Client: My target is small ribosomal subunit protein uS8: MSMQDPIADMLTRIRNGQAANKVAVTMPSSKLKVAIANVLKEEGYIEDFKIEGDTKPVLELELKYFQGKAVVESIQRISRPGLRIYKRKDELPKVMAGLGIAVISTSKGVMTDRAARQAGLGGEIICYVA

The starting design is a 90-residue minibinder: PSEEEVAEHLGELEEEHRAQMKELKEEYGEEEGKERLFERIMRRLLERFPELKEDDELFDKIVELMIRLMGRKYGIDPEKVEEIARRLRQ

Backbone model:
């Protein structure tokens, strides 16, 4: 494991995979990565994801394209291990007037900024996706 | 209303109606089911923001956002999104 920020690595693999028009990207699995993948799938940014293996599970993300273009136009790491970014429920950011998302790690799980706002929760800003 | 207010409500409506997609596809088929879902969303958006019927600049901006959202979520043809939105605007 050479990564000091495995989440930044995940986002970079998505970004690079789309630029190379790959069908899918893989990475070591973790609970946080799976939670992020689930939000991305629910919001329509990836087609699907799956986890394979027992001892050293691998997370595979199936990338999504529409009319020849990658669906994810931008994906940006916000909170980093060297500088964590937390926001209260009334400080949660909006991305593209709410049609993009901020992925928030809250006490009740990883969710979109909209879901966190509706639940009255703040949390750590993991990334922006548009 | 601002573009931000309308866009935020559009996102809320999409989330609210998302579960209806399976029923609509079963009743009307894959492509028409998607279009029917968008029709439901658009009708409610126009009811909430009747200003969209008169403000051409705001309407055009919102249609661009709808194209992005509906294409991302459901793969709806941009031409169909625009056609339906204009029809319901009248």
């Amino acid at each position: 494991m050479s990564m000091q920020d495995p989440i930044a690595d995940m986002l970079t693999r998505i970004r690079n995979g789309q630029a190379a028009n790959k069908v899918a990207v893989t990475m070591p699995s973790s609970k946080l990565k799976v939670a992020i993948a689930n939000v991305l799938k629910e919001e329509g940014y990836i087609e699907d994801f799956k986890i394979e293996g027992d001892t050293k599970p691998v997370l595979e993300l199936e990338l999504k394209y529409f009319q020849g273009k990658a669906v994810v136009e931008s994906i940006q790491r916000i909170s980093r291990p060297g500088l964590r970014i937390y926001k209260r429920k009334d400080e949660l950011p909006k991305v593209m007037a709410g049609l993009g998302i901020a992925v928030i790690s809250t006490s009740k799980g990883v969710m979109t900024d909209r879901a966190a706002r509706q639940a009255g929760l703040g949390g750590e800003i993991i990334c922006y996706v548009a | 209303p601002s573009e931000e207010e309308v866009a935020e409500h559009l996102g809320e409506l999409e989330e609210e109606h998302r579960a209806q997609m399976k029923e609509l596809k079963e009743e009307y088929g894959e492509e028409e089911g998607k279009e029917r879902l968008f029709e439901r969303i658009m009708r409610r958006l126009l009811e909430r923001f009747p200003e969209l019927k008169e403000d051409d600049e705001l309407f055009d901006k919102i249609v661009e956002l709808m194209i992005r959202l509906m294409g991302r979520k459901y793969g709806i043809d941009p031409e169909k999104v625009e056609e339906i939105a204009r029809r319901l605007r009248q």

Where does it sit?

Consultant: The structures and binding effects here are a model's predictions, plausible guesses rather than measurements. On the binder's first helix, Glu4 rests against target Ala97, Glu8 forms a salt bridge with target Lys94, and Arg18 pairs with target Glu43 while hydrogen bonding to the backbone of neighbouring Glu42.

On the fourth helix, Leu65 meets target Leu99, and Arg68 reaches target Glu73 and Met96. Binder Arg72 lies against the target's Gly44, Tyr45 and Val71 and hydrogen bonds to its backbone at Glu43 and Leu99. Binder Lys73 engages target Glu42 and Glu43, and Pro78, on the fifth helix, touches target Phe66 and Gln67.

Client: What does Ala7Ile do in the binder?

Consultant: It is predicted to be harmless, with no real gain. Alanine only grazes target Ala97 and Leu99, whereas isoleucine settles against Ala97. Meanwhile, binder Lys73 loses its hydrogen bond to target Glu42. Only improvements are carried forward, so the starting design remains the baseline.

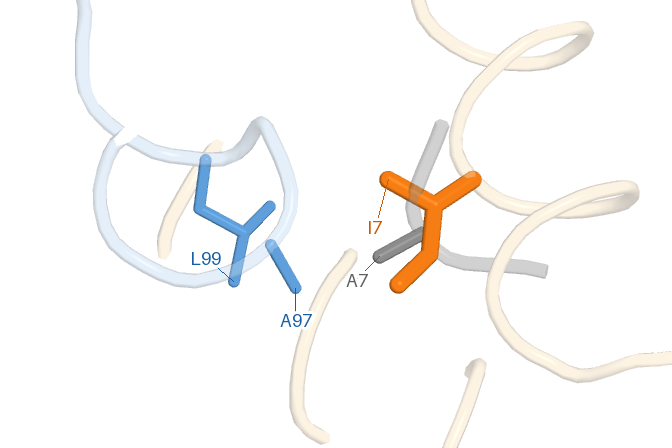
Ala7Ile near target Ala97 and Leu99, with the old side chain gray, the new one orange and target residues blue. These views use one predicted model apiece and draw its polar contacts as dashes; the description keeps to bonds found in a majority of the models.

Client: And Glu8Leu?

Consultant: This substitution is also predicted to be harmless, and the baseline stays. The salt bridge to target Lys94 gives way to packing against the same lysine, whose long hydrocarbon stem may offer enough nonpolar contact to compensate.

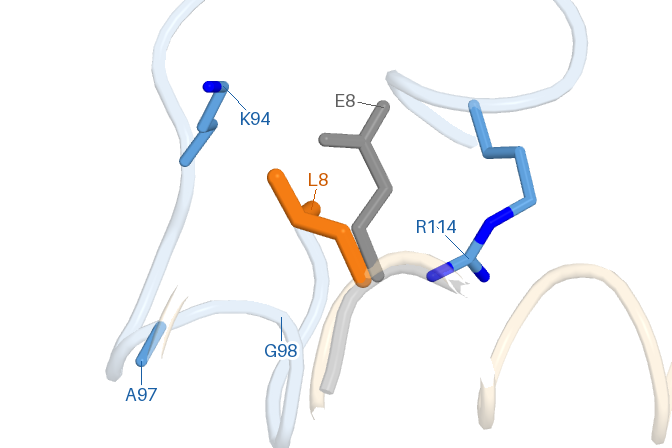
Glu8Leu with target Lys94, Ala97, Gly98 and Arg114.

Client: What about Glu8Lys?

Consultant: That is predicted to be harmful. The binder no longer has a reliable placement, so its new contacts are unknown. A likely cause is that a positive side chain replaces the acid facing the target's positive Lys94.

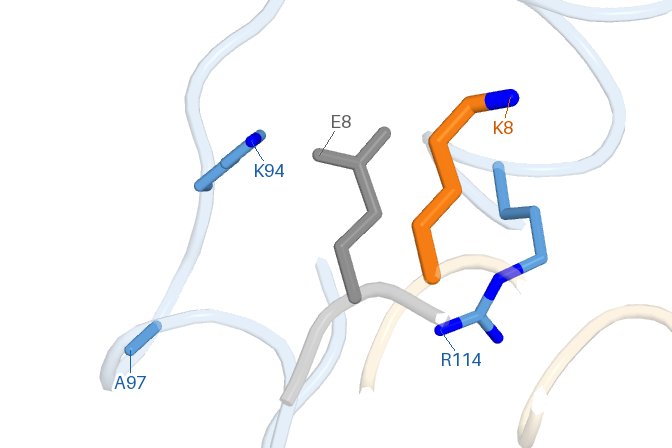
Glu8Lys with target Lys94, Ala97 and Arg114.

Client: How does Arg72His fare on the fourth helix?

Consultant: It comes out as harmful in the prediction. Histidine keeps the main-chain hydrogen bond to target Lys64 and the contact with Val71, but loses the bonds to the target backbone and the packing against Gly44 and Tyr45. It is probably too short to stand in for arginine. Binder Lys73 also shifts its hydrogen bond from target Glu42 to Glu43.

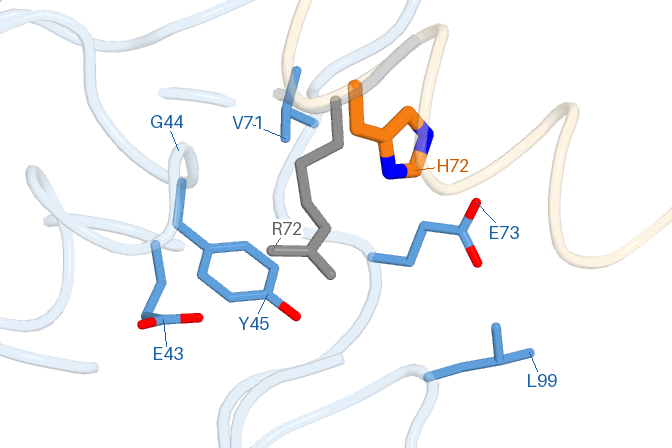
Arg72His among target Glu43, Gly44, Tyr45, Val71 and Leu99.

Client: And next door, Lys73Gly?

Consultant: The predicted effect is harmful. Lysine lies against target Glu43, pairs with its charge and bonds to the Glu42 backbone, while glycine merely brushes target Lys64. Removing the side chain probably leaves this patch uncovered, and glycine may also loosen the helix.

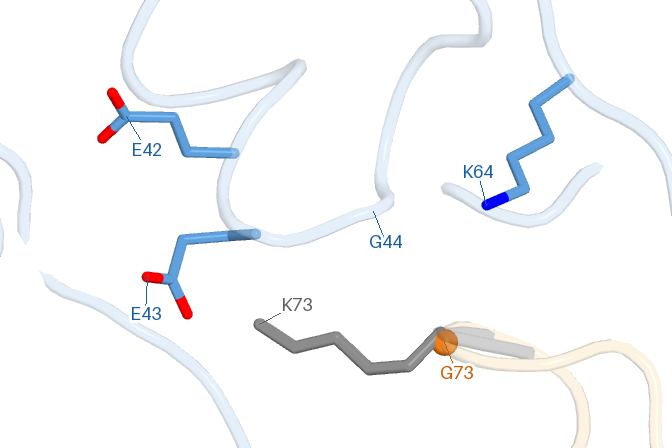
Lys73Gly with target Glu42, Glu43, Gly44 and Lys64.

Client: What happens with Arg72Trp?

Consultant: It is predicted to be very harmful. No dependable bound arrangement emerges. Presumably the broad, rigid ring cannot follow arginine's path past target Gly44 and Tyr45 or reproduce its hydrogen bonds.

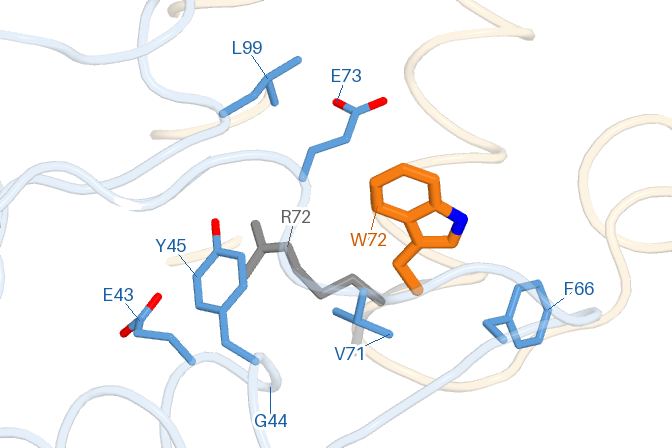
Arg72Trp among target Glu43, Gly44, Tyr45, Phe66, Val71 and Leu99.

Client: What about Leu69Arg?

Consultant: Expect it to be harmful. Leucine lightly touches target Leu99. Arginine gains a hydrogen bond to the backbone of target Gly98, but brings its charge close to target Arg114, and that repulsion may outweigh the bond. Binder Lys73 also loses its bond to target Glu42, and binder Pro78 its contact with target Phe66.

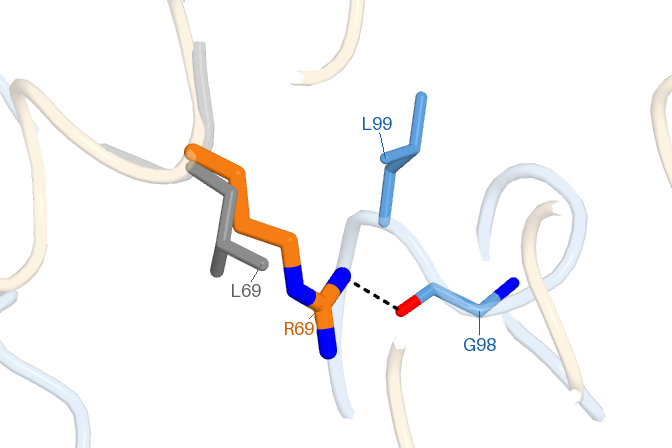
Leu69Arg beside target Gly98 and Leu99.

Client: Back on the first helix, what does Arg18Pro do?

Consultant: It is predicted to be harmful. The links to target Glu42 and Glu43 vanish, and proline, which tends to disrupt helices, makes no lasting contact. Binder Lys73 loses its bond to target Glu42 as well. A salt bridge appears between binder Glu15 and target Arg114, apparently without making up the difference.

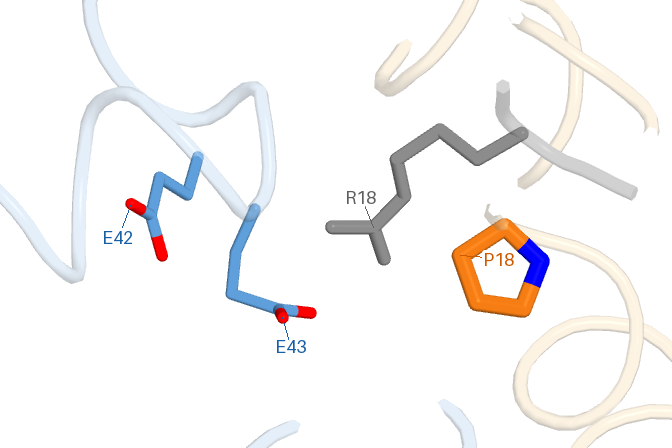
Arg18Pro beside target Glu42 and Glu43.

Client: Suppose Glu8Asn, Leu10Gln and Arg18Leu come together?

Consultant: The combination is predicted to be harmful. Asn8 only skims target Lys94, Arg114 and Arg117, Leu18 gives up target Glu42 and Glu43, and position 10 has no stable contact either way. Binder Glu15 pairs with target Arg114, but binder Lys73 now sits near that positive charge and loses its bond to target Glu42. The lost salt bridges are plausible causes, though this trial cannot single out one substitution.

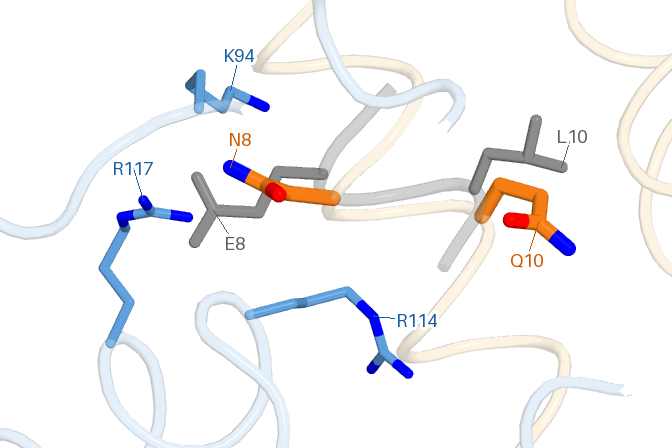
Glu8Asn and Leu10Gln with target Lys94, Arg114 and Arg117, the old binder overlaid on the new pose.

Client: And Asp56Ser?

Consultant: Harmless, by the prediction, and not adopted. Neither side chain engages the target from this part of the fourth helix, which fits the lack of change.

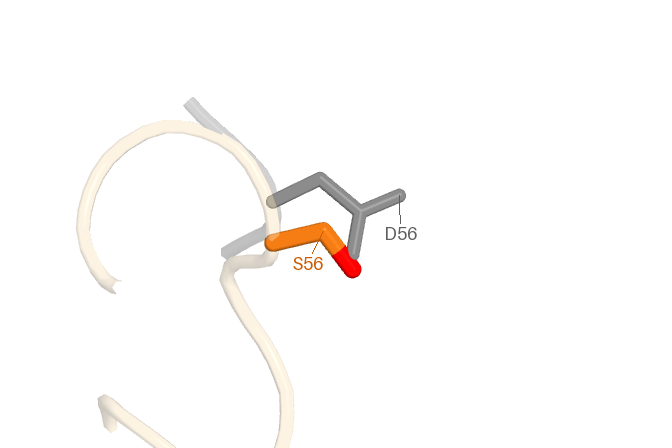
Asp56Ser, with no target residue near enough to draw.

Client: How about Ala7Ile, Gly11Ala and Leu65Gln together?

Consultant: This set is predicted to be helpful and becomes the baseline. Ile7 rests against target Ala97 and Leu99, Ala11 grazes target Gly98 and Arg114, and Gln65 keeps leucine's contact with target Leu99. Binder Glu8 adds packing against target Lys94, and binder Glu15 both touches and pairs with target Arg114, although binder Lys73 loses its bond to target Glu42.

Alanine may steady the first helix better than glycine. Still, Ala7Ile alone makes little difference and the others are not isolated, so the credit belongs to the group.

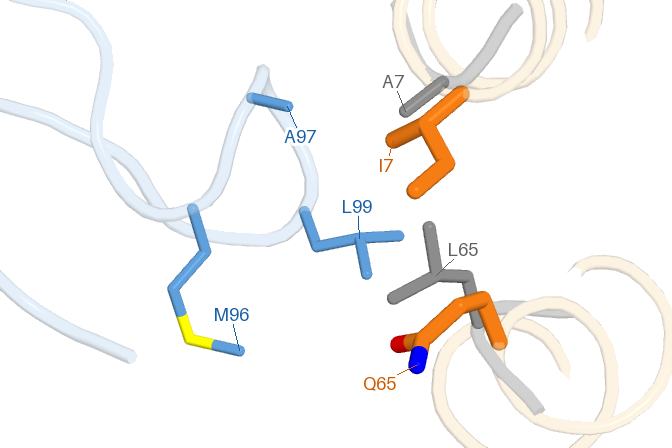
Ala7Ile and Leu65Gln with target Met96, Ala97 and Leu99.

Client: On that baseline, what does Glu8Asp do?

Consultant: It is predicted to be helpful, and it is carried forward. Glutamate touches target Lys94 and Ala97 but pairs only with the lysine. Aspartate trades that packing for salt bridges to both Lys94 and Arg114 of the target. The shorter side chain seems to place the same charge better between them.

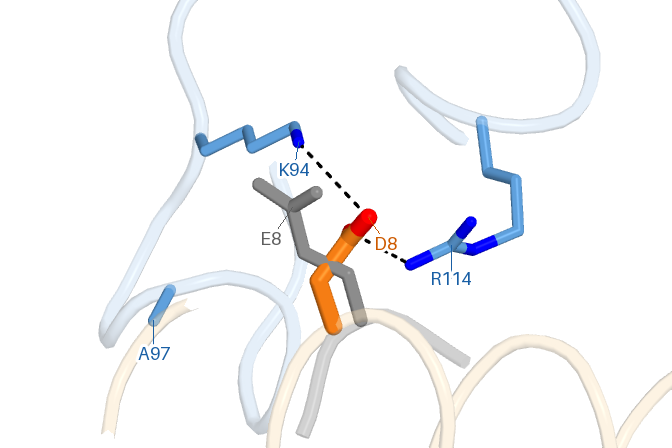
Glu8Asp with target Lys94, Ala97 and Arg114.

Client: What of Glu15Lys, Arg68Asn and Asp77Glu in one trial?

Consultant: Together they are predicted to be severely harmful. Lys15 loses hold of target Arg114. Asn68 still touches target Leu99 but lacks the salt bridge to target Glu73. Glu77, in a loop, brushes target Gln67 as aspartate does, and now Phe66 too. Binder Arg72 also loses hydrogen bonds to target Tyr45 and Leu99, and binder Pro78 slips off target Gln67. Broken charge pairs may unsettle the wider interface, but the blame cannot be divided.

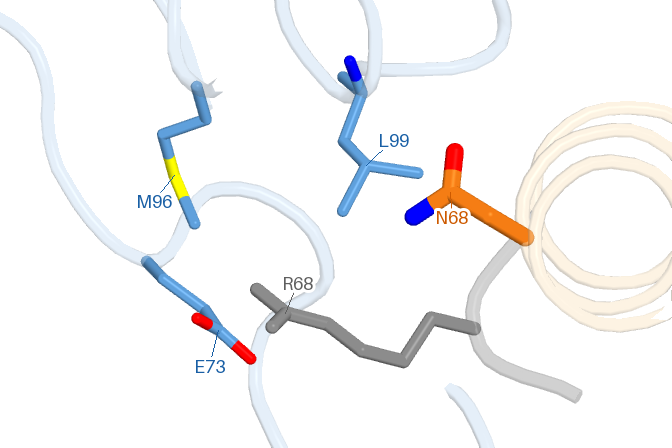
Arg68Asn with target Glu73, Met96 and Leu99.

Client: And Lys73Leu?

Consultant: The prediction is that it is helpful, so Leu73 joins the baseline. Leucine keeps the packing against target Glu43 while giving up the salt bridge. The contacts alone do not explain the gain. Perhaps an exposed charge pair is worth little here, while leucine suits the helix and is easier to remove from water.

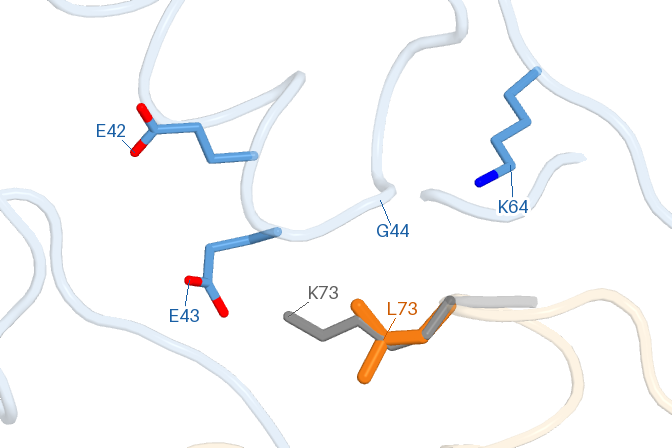
Lys73Leu with target Glu42, Glu43, Gly44 and Lys64.

Client: What does Arg36Ile do on the second helix?

Consultant: It is predicted to be harmless, leaving the baseline as it is. Neither arginine nor isoleucine holds a contact with the target there.

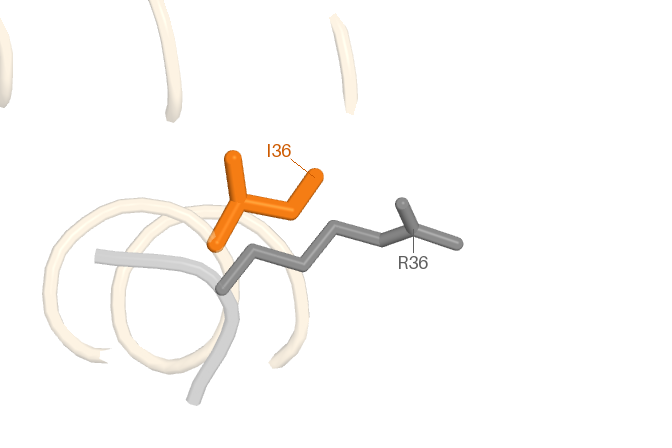
Arg36Ile, with no target residue within drawing range.

Client: How does Arg68Glu fare?

Consultant: This reversal is predicted to be harmful. In the current baseline, Arg68 leans on target Leu99, without its earlier salt bridge. Glutamate loses that packing and lies close to target Glu73, where the negative charges probably repel.

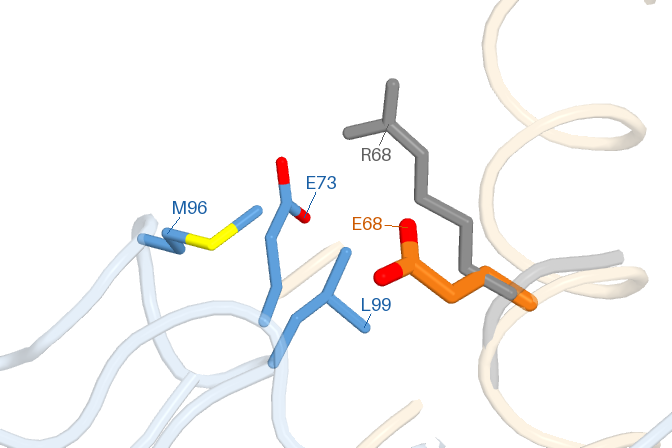
Arg68Glu with target Glu73, Met96 and Leu99.

Client: And Glu83Arg?

Consultant: That one is expected to be harmless, and is not kept. This fifth-helix position has no persistent target contact with either charge, which probably explains its tolerance.

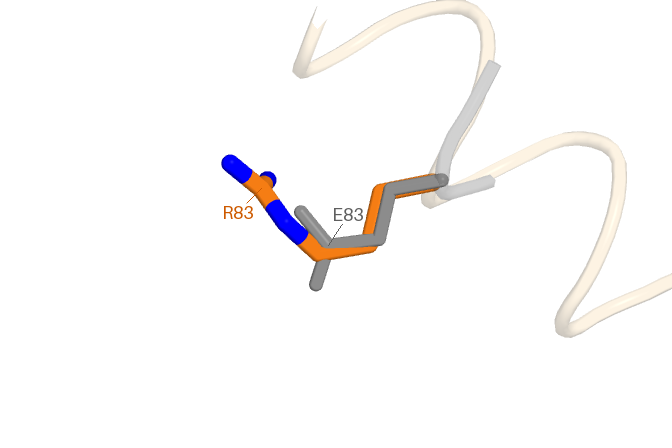
Glu83Arg, with no target residue close enough to show.

Client: What about Leu73Ile?

Consultant: It is predicted to be harmless but no better, so leucine stays. Isoleucine only grazes target Glu43 and Lys64, and binder Arg68 loses its packing against target Leu99. The thinner contacts carry no clear cost, which suggests that close packing on target Glu43 is not the whole story at this position.

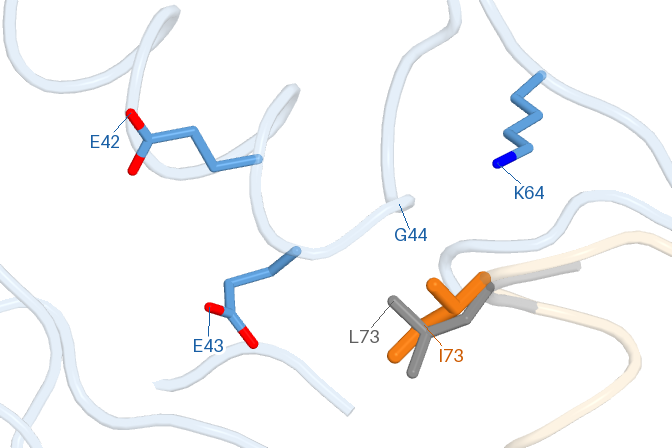
Leu73Ile with target Glu42, Glu43, Gly44 and Lys64.

Client: Which design is best overall?

Consultant: The one carrying Ala7Ile, Glu8Asp, Gly11Ala, Leu65Gln and Lys73Leu. It is predicted to be far better than the start, with a confidently modelled interface. Its sequence is: PSEEEVIDHLAELEEEHRAQMKELKEEYGEEEGKERLFERIMRRLLERFPELKEDDELFDKIVEQMIRLMGRLYGIDPEKVEEIARRLRQ

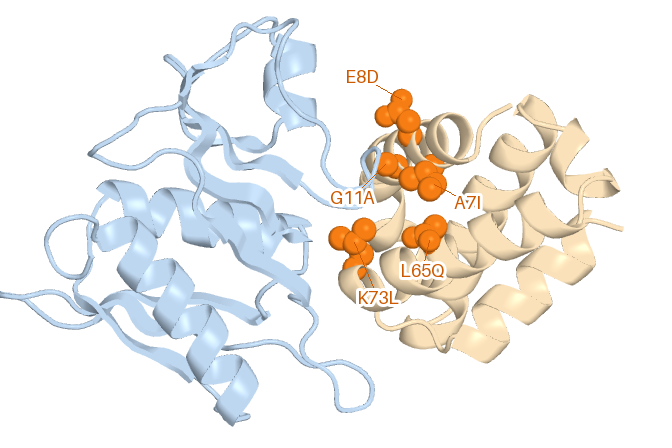
The final complex, with the target pale blue, the binder pale orange and side chains that differ from the start as orange spheres.

Client: So what does this target want from a binder?

Consultant: The predictions favor arginine at binder position 72, reaching the target backbone at Glu43 and Leu99 and bonding to Tyr45. They also favor keeping Arg18 opposite target Glu42 and Glu43, though that evidence comes from a proline and a combined trial. The target's Lys94 and Arg114 suit acidic partners, with aspartate the best option tried at binder position 8 and Glu15 alongside.

Around these polar contacts, binder Glu4 and Ile7 cover target Ala97, binder Gln65, Arg68 and Leu69 surround target Leu99, and binder Pro78 meets target Phe66 and Gln67. At binder position 73, a sizeable nonpolar side chain, leucine or isoleucine, is favored.

The predictions argue against histidine or tryptophan at binder position 72, glycine at 73, proline at 18, positive charge at 8 or 69, and negative charge at 68. The substitutions away from the interface, at 36, 56 and 83, are expected to change little.